The binder covers a mostly helical patch on a HEAT repeat domain-containing protein from Pseudomonas. Near the end of the target chain, a helix presents several aspartates beside a methionine and a phenylalanine. Next to it, another helix carries two arginines and runs into a loop. The surface therefore has an acidic side, a hydrophobic middle and a basic side.

Target sequence: MTMRYHDPSLDHDKAVRYLATTDRSKVTEALISIGLNEMDGGWAQNTCFQFIGHPDDDIASAAIVAIGHIARRFGEIDMTKIIPAFEQARRRGTALSASVNDAMDDIEMFT

Starting design, an 85-residue minibinder: SMKIPKLLAEFKEYAARKFRRKGLKFDVFIKENKKHGAYDVTYAGKKLTETFQFKIADLEAMTSSEVKDRLLESLEYVIHLALKQ

In silico complex, binder last:
Amino acid sequence: MTMRYHDPSLDHDKAVRYLATTDRSKVTEALISIGLNEMDGGWAQNTCFQFIGHPDDDIASAAIVAIGHIARRFGEIDMTKIIPAFEQARRRGTALSASVNDAMDDIEMFT
Amino acid sequence: SMKIPKLLAEFKEYAARKFRRKGLKFDVFIKENKKHGAYDVTYAGKKLTETFQFKIADLEAMTSSEVKDRLLESLEYVIHLALKQ
């Protein structure tokens, strides 16, 4: 089996720097990279969690998707924090609701 | 550890949902290939069809988590190709 193609792969320091910018693309890329690559599952989960409520739907969506990736990689996620945040995100619209459904599929399969 | 056929059935459903959520029209087929002692996992779309063979002996030597990762790699490869063109 080969690894996935064309996924973001930022090192930790670069991901943190990107999250601190106002550039929507960089923040989104960092969140996805954190979900896919970060070795500290607790830090990764906590970091992505902080962005689920972000007013920009693309950033919030990336955070939600990243939570699903973390669940796949580590086999566990803090459901007591994630469920309320996901329910709030669903209420924001169909785009975030779709991302929540996608992340929940990962959580159910892999945790 | 979980029975391999049950895990494959669960993964088939998961894969079907992933294609659907990405707007990709793929069917997922899993067939035991007794001649080769393997499961053939086929992802069949309009312009792209890929089959991955998973040897039963290899799968039985893995944890359930490792099996899921192997299956996920095959699915993500196909999704990547489908989204690329």

All structures and outcomes described here are computed predictions, and none has been checked by experiment. Each mutant is made from the baseline, meaning the best design so far, and is compared with it.

At the start, the binder's first helix lays E10, F11 and Y14 against target M109, while its R17, K18 and R21 pair with the aspartates. The binder's third helix sets K68 and L72 against target F110 and pairs E76 with target R72.

## Mutant 1: F52Y

The predicted outcome of F52Y is no real change in binding to the target. Position 52 lies on the binder's third strand, where neither phenylalanine nor tyrosine keeps up a contact with the target, so the added hydroxyl has no evident partner there. Elsewhere, binder E10 stops resting on target M109, at no apparent cost. The baseline stays as it is.

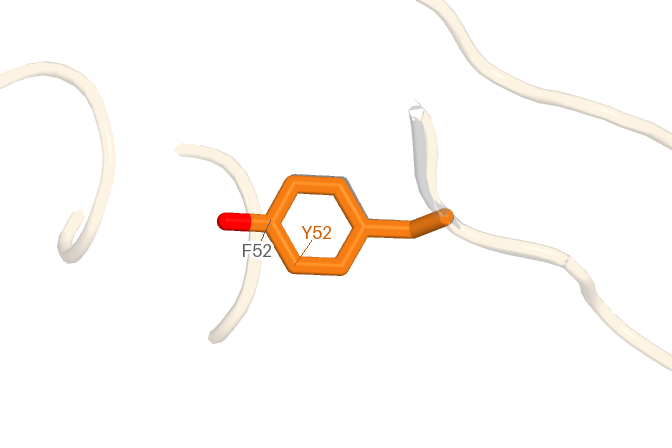
F52Y, with the old side chain in gray and the new in orange; target residues are blue in close-ups, but none is near enough to appear here. Only one of the repeated predictions is pictured each time, with dashes for its possible hydrogen bonds; some don't hold up in repeat predictions, and the text doesn't count them.

## Mutant 2: L7Y

With L7Y in the binder, the computed verdict is worsened binding. Binder L7, on the first helix, only grazes target M109, and with tyrosine there the binder cannot be placed reliably on the target. A bulky ring may disturb how this helix packs, although the faint original contact does not explain the loss. The edit is dropped.

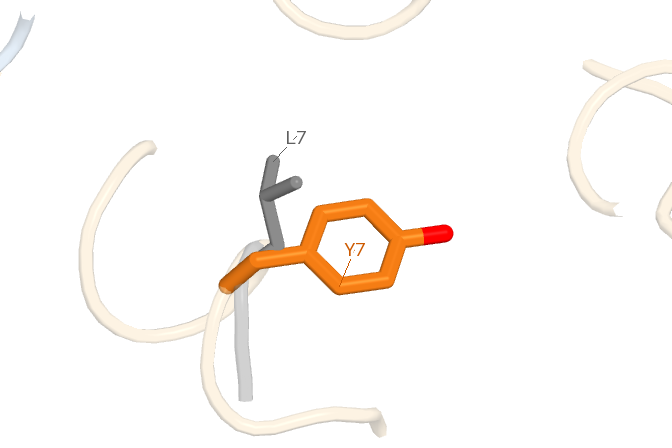
L7Y, with the mutant laid onto the baseline's pose and no target residue close enough to draw.

## Mutant 3: R21Q and E76R

Following R21Q and E76R, predicted affinity decreases relative to the baseline. Binder R21, on the first helix, lies against target N101 and D102 and forms a salt bridge with D105. Binder E76, on the third helix, bridges to target R72.

The mutant has no dependable bound arrangement. One edit removes a positive charge facing the aspartates, and the other introduces one facing an arginine. Either could hurt, and the pair cannot tell us which does. Neither is kept.

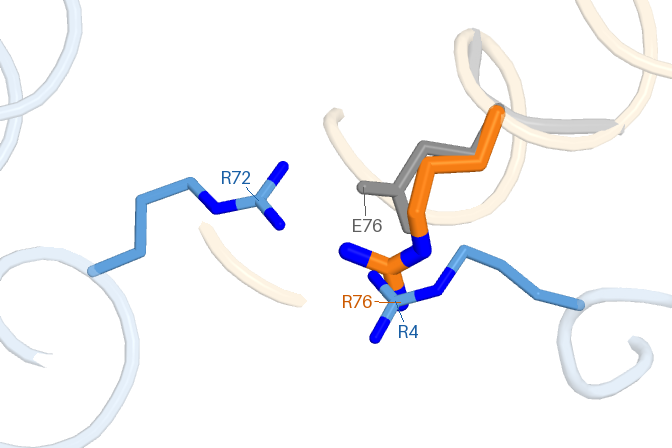
E76R laid onto the baseline's pose, with target R4 and R72.

## Mutant 4: R17Y and D69E

Modelling R17Y with D69E suggests poorer binding. On the binder's first helix, R17 forms a salt bridge with target D105, which a neutral tyrosine cannot reproduce. On its third helix, D69 just brushes target R72, and glutamate would extend the same charge a little farther. The lost salt bridge is a plausible cause, but the mutant's placement is uncertain and the edits are not separated. The baseline stands.

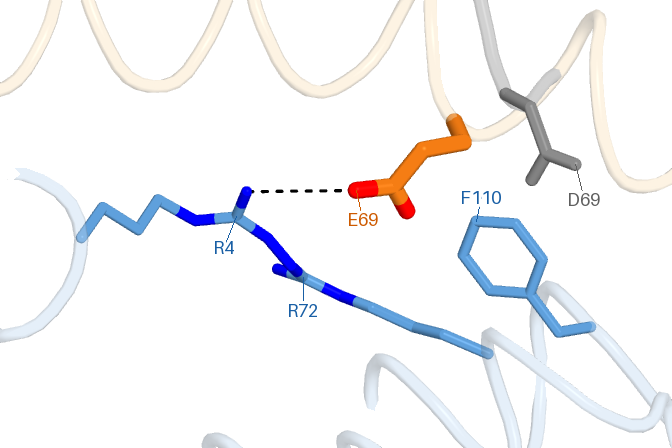
D69E, with target R4, R72 and F110.

## Mutant 5: Y14F and R21P

The mutant carrying Y14F and R21P looks like a step backward in the predictions. Binder Y14, on the first helix, nestles against target D105, M109 and F110 and hydrogen-bonds to D106. Phenylalanine keeps the ring but lacks the hydroxyl for that bond. Proline at binder position 21 cannot make arginine's salt bridge to target D105, and it tends to disrupt helices because it has no backbone amide hydrogen.

No clear pose emerges to help divide the blame, and both edits are left behind.

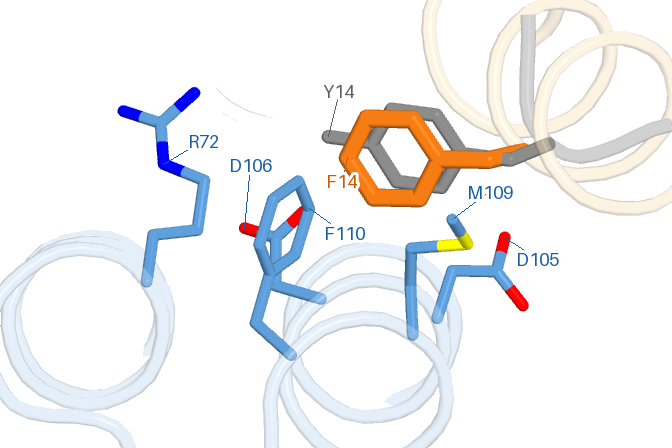
Y14F laid onto the baseline's pose, with target R72, D105, D106, M109 and F110.

## Mutant 6: S65L

As a result of S65L, predicted affinity increases greatly. The small, polar serine on the binder's third helix has no lasting contact with the target, whereas leucine reaches target G75 in the loop. Glycine has no side chain, so it leaves backbone exposed for a nonpolar group to lie against. The gain probably comes from this added packing.

Binder K18 also comes close to target R72, a meeting of like charges that the design seems able to bear. S65L enters the baseline.

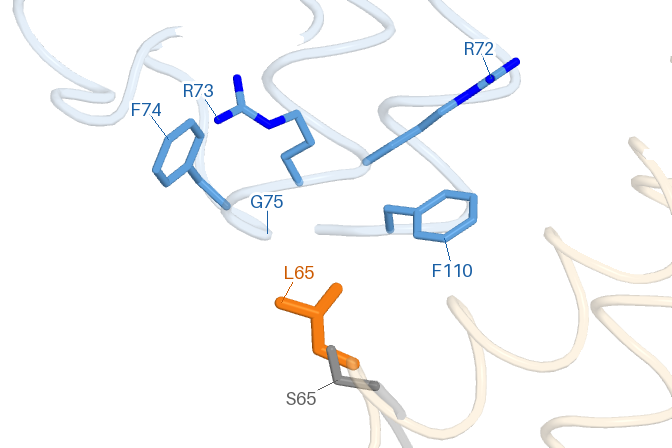
S65L, with target R72, R73, F74, G75 and F110.

## Mutant 7: R70A and E76L

The expected outcome of R70A with E76L is a loss of binding strength. Both sit on the binder's third helix, where position 70 does not engage the target as arginine or as alanine. In the baseline, binder E76 rests on target M3 and forms its salt bridge with R72; leucine merely skims R72. The contacts point toward position 76, though R70A could act through the binder's own structure. Neither edit is carried forward.

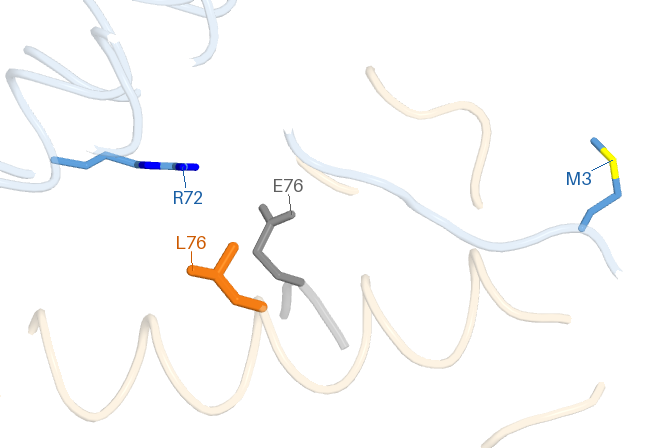
E76L, with target M3 and R72.

## Mutant 8: K18R and E76F

For K18R with E76F, the computed verdict is much worse binding. Binder K18, on the first helix, forms salt bridges with target D102 and D106 and hydrogen-bonds to the D102 backbone. Arginine keeps the charge, but its broader tip may fit poorly with target R72 so near. Meanwhile, phenylalanine at binder position 76 removes the charge that pairs with R72. The mutant finds no convincing position on the target, so both explanations remain guesses. The baseline is unchanged.

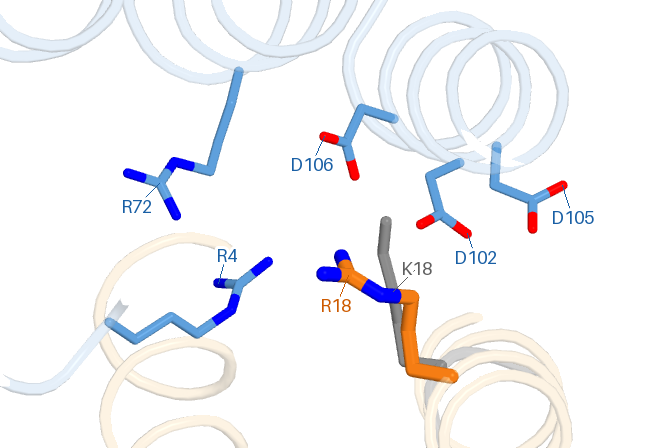
K18R, with target R4, R72, D102, D105 and D106.

## Mutant 9: K3R and L7I

Following K3R and L7I, modelled affinity increases over the baseline. Both are conservative edits on the binder's first helix. Position 3 has no steady partner on the target before or after, and isoleucine at position 7 grazes target M109 just as leucine does. The contacts do not explain the gain, and neither edit can be credited alone. Both join S65L in the baseline.

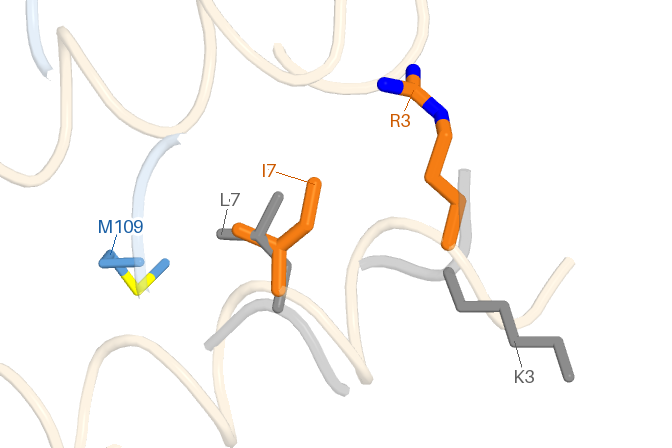
L7I and K3R, with target M109.

## Mutant 10: D69Q

Modelling D69Q suggests better binding. In the current baseline, this aspartate on the binder's third helix makes only glancing contact with target F110. Glutamine instead hydrogen-bonds to the backbone of target R72 and R73. It is longer than aspartate, and its amide can donate hydrogen bonds, which a carboxylate cannot. An acid might seem the natural partner for two arginines, but this position appears better placed to use their backbone. D69Q is carried forward.

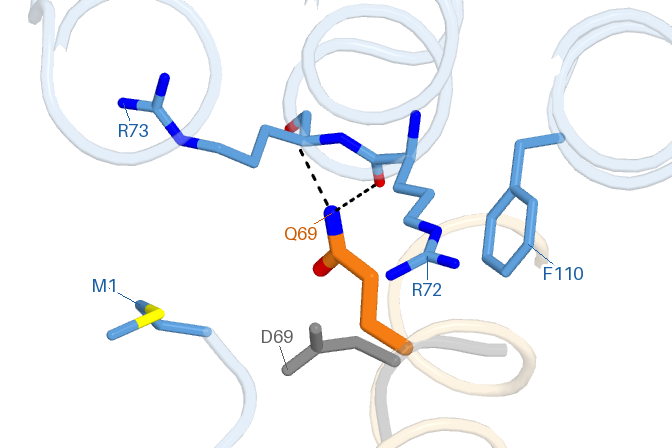
D69Q, with target M1, R72, R73 and F110.

## Mutant 11: Y14I and K68Y

The mutant with Y14I and K68Y looks like a long step backward in predicted binding. Binder Y14 lies against target D105, D106, M109 and F110 and hydrogen-bonds to D106, and isoleucine has neither its reach nor its hydroxyl. From the third helix, binder K68 rests on target M109 and F110 and hydrogen-bonds to the M109 backbone, a fit that a rigid ring may struggle to copy.

Both edits disturb residues on the hydrophobic middle, and no trustworthy pose results. They are discarded.

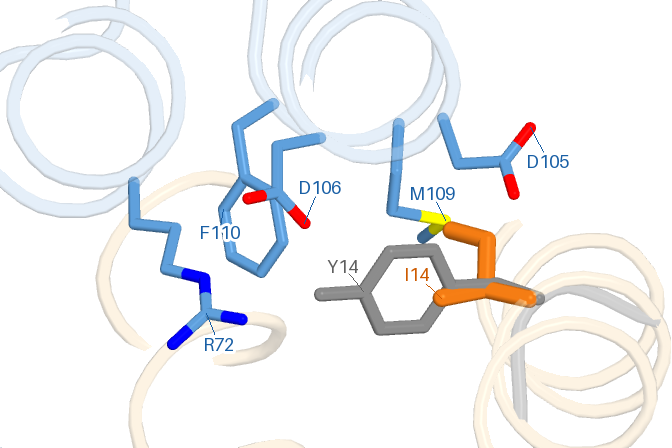
Y14I laid onto the baseline's pose, with target R72, D105, D106, M109 and F110.

## Mutant 12: E76W

As a result of E76W, predicted affinity decreases. Tryptophan on the binder's third helix still lies against target R72, but the glutamate's salt bridge is gone. Aromatic rings often pair well with arginine, yet this single edit suggests that packing here does not make up for losing the negative charge. The baseline keeps E76.

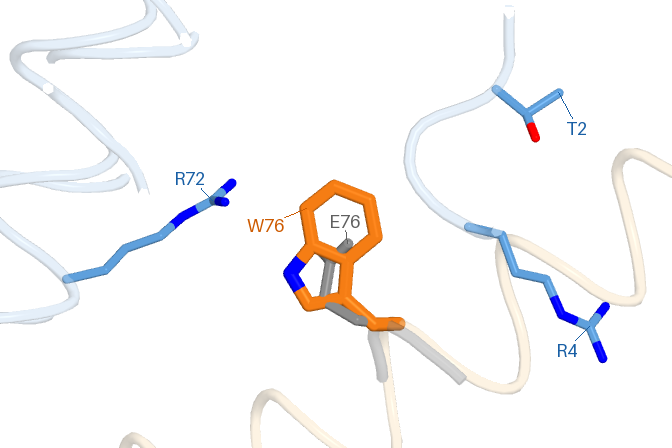
E76W, with target T2, R4 and R72.

## Mutant 13: K68F and H80N

The computed outcome of K68F with H80N is a large loss of binding. Both lie on the binder's third helix, where H80 has no persistent target contact in this baseline. Phenylalanine at position 68 might seem suited to target M109 and F110, but it cannot supply lysine's hydrogen bond to the M109 backbone. That makes K68F the likelier cause, although it is not tested alone and the mutant's bound position is unresolved. Neither edit is retained.

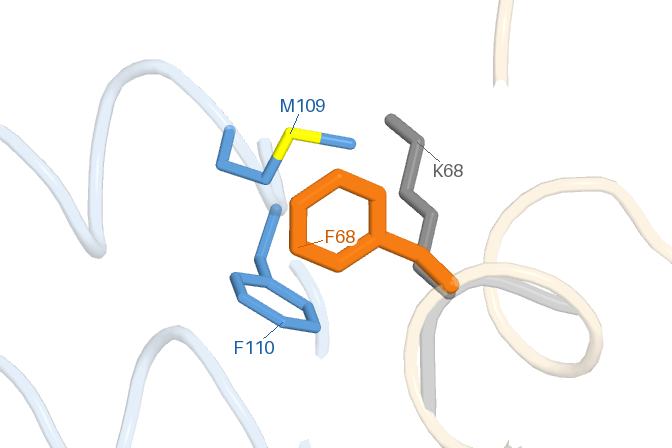
K68F laid onto the baseline's pose, with target M109 and F110.

## Mutant 14: E76D and H80A

With E76D and H80A in the binder, predicted binding holds about steady. On the third helix, position 80 has no regular target contact in either form. The shorter aspartate at position 76 loses the salt bridge and only just reaches target R72.

Compare this with E76W. A negative charge near target R72 may matter more than the exact salt bridge, though H80A could be masking a cost. With no clear gain, the baseline stays.

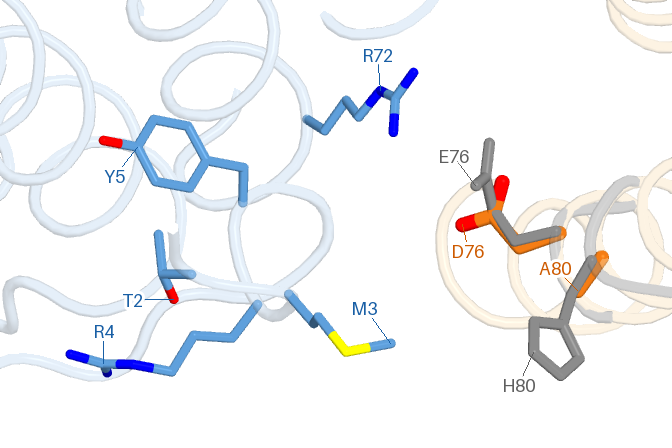
E76D and H80A, with target T2, M3, R4, Y5 and R72.

## Mutant 15: Y14M

Following Y14M, predicted affinity falls far below the baseline's. Methionine on the binder's first helix keeps only the contact with target D105, giving up the tyrosine's packing against D106, M109 and F110 and its hydrogen bond to D106.

The neighbours shift too. Binder E10 leaves target M109, and binder K18 loses its bond to the target D102 backbone while moving away from R72. New salt bridges join binder K18 and K22 to target D105 and D102 respectively, and binder L65 reaches target F110, but these apparently do not compensate. The edit is dropped.

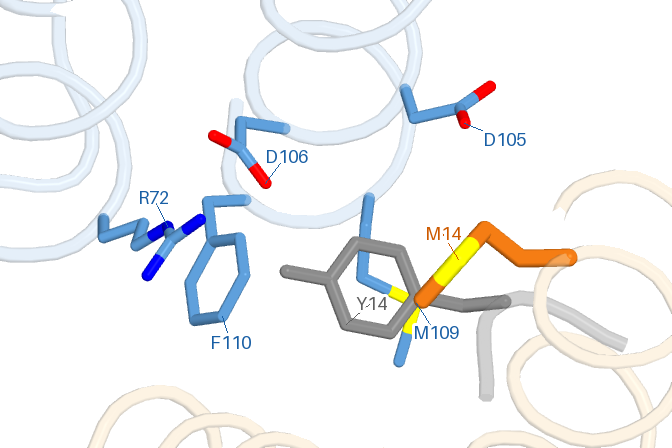
Y14M, with target R72, D105, D106, M109 and F110.

## Mutant 16: Y14N

Modelling Y14N suggests far poorer binding. Asparagine can form hydrogen bonds, but here it only rests on target M109, probably because it is too short to span the tyrosine's site. Binder E10 again leaves target M109, and binder K18 loses both its salt bridge and its backbone bond to target D102.

Binder K22 picks up a salt bridge to target D102, and binder L65 and Q69 settle against target F110. As with methionine, new contacts elsewhere do not appear to replace the tyrosine, and the baseline keeps Y14.

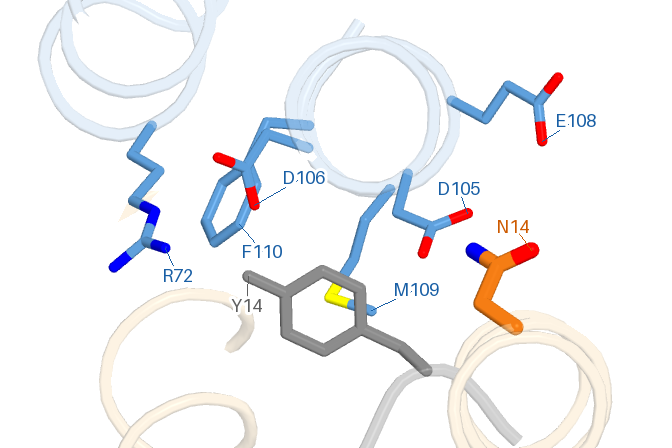
Y14N, with target R72, D105, D106, E108, M109 and F110.

## The resulting design

The best design overall is mutant 10, which carries K3R, L7I, S65L and D69Q. It is predicted to bind far better than the start, and its interface is modelled with confidence.

Final sequence: SMRIPKILAEFKEYAARKFRRKGLKFDVFIKENKKHGAYDVTYAGKKLTETFQFKIADLEAMTSLEVKQRLLESLEYVIHLALKQ

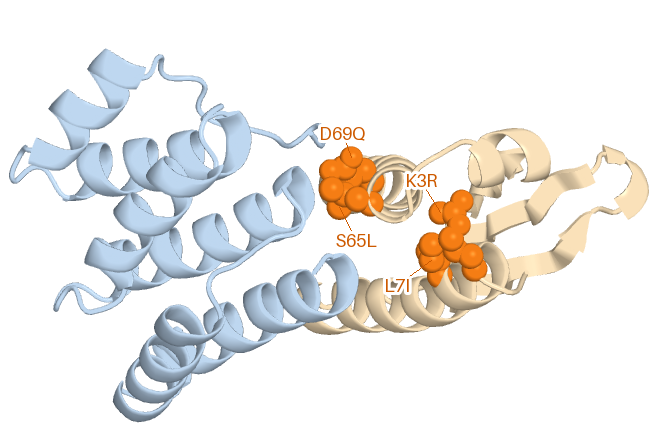
The whole final complex, with the target in pale blue, the binder in pale orange and the side chains that differ from the start as orange spheres.

## What this target wants from a binder

Over the hydrophobic middle, the predictions favor tyrosine at binder position 14, which covers target M109 and F110 while hydrogen-bonding to D106. Binder E10, F11, K68 and L72 complete this packing. Lysine appears to suit position 68 because it also bonds to the target's backbone, although its replacements come only in paired edits.

Facing the target's aspartates, the favored designs keep positive side chains at binder positions 17, 18 and 21, again on evidence from paired edits. On the basic side, the predictions favor leucine at binder position 65 against target F74 and G75, glutamine at 69 for the backbone of target R72 and R73, and an acidic residue at 76 near target R72. Binder R3 and I7 are favored together, for reasons the contacts leave open.

The predictions argue against methionine or asparagine at binder position 14, tyrosine at 7, and hydrophobic or positive residues at 76. Less directly, they also disfavor aromatic rings at 68, proline within the first helix, and removing the charges that face the aspartates.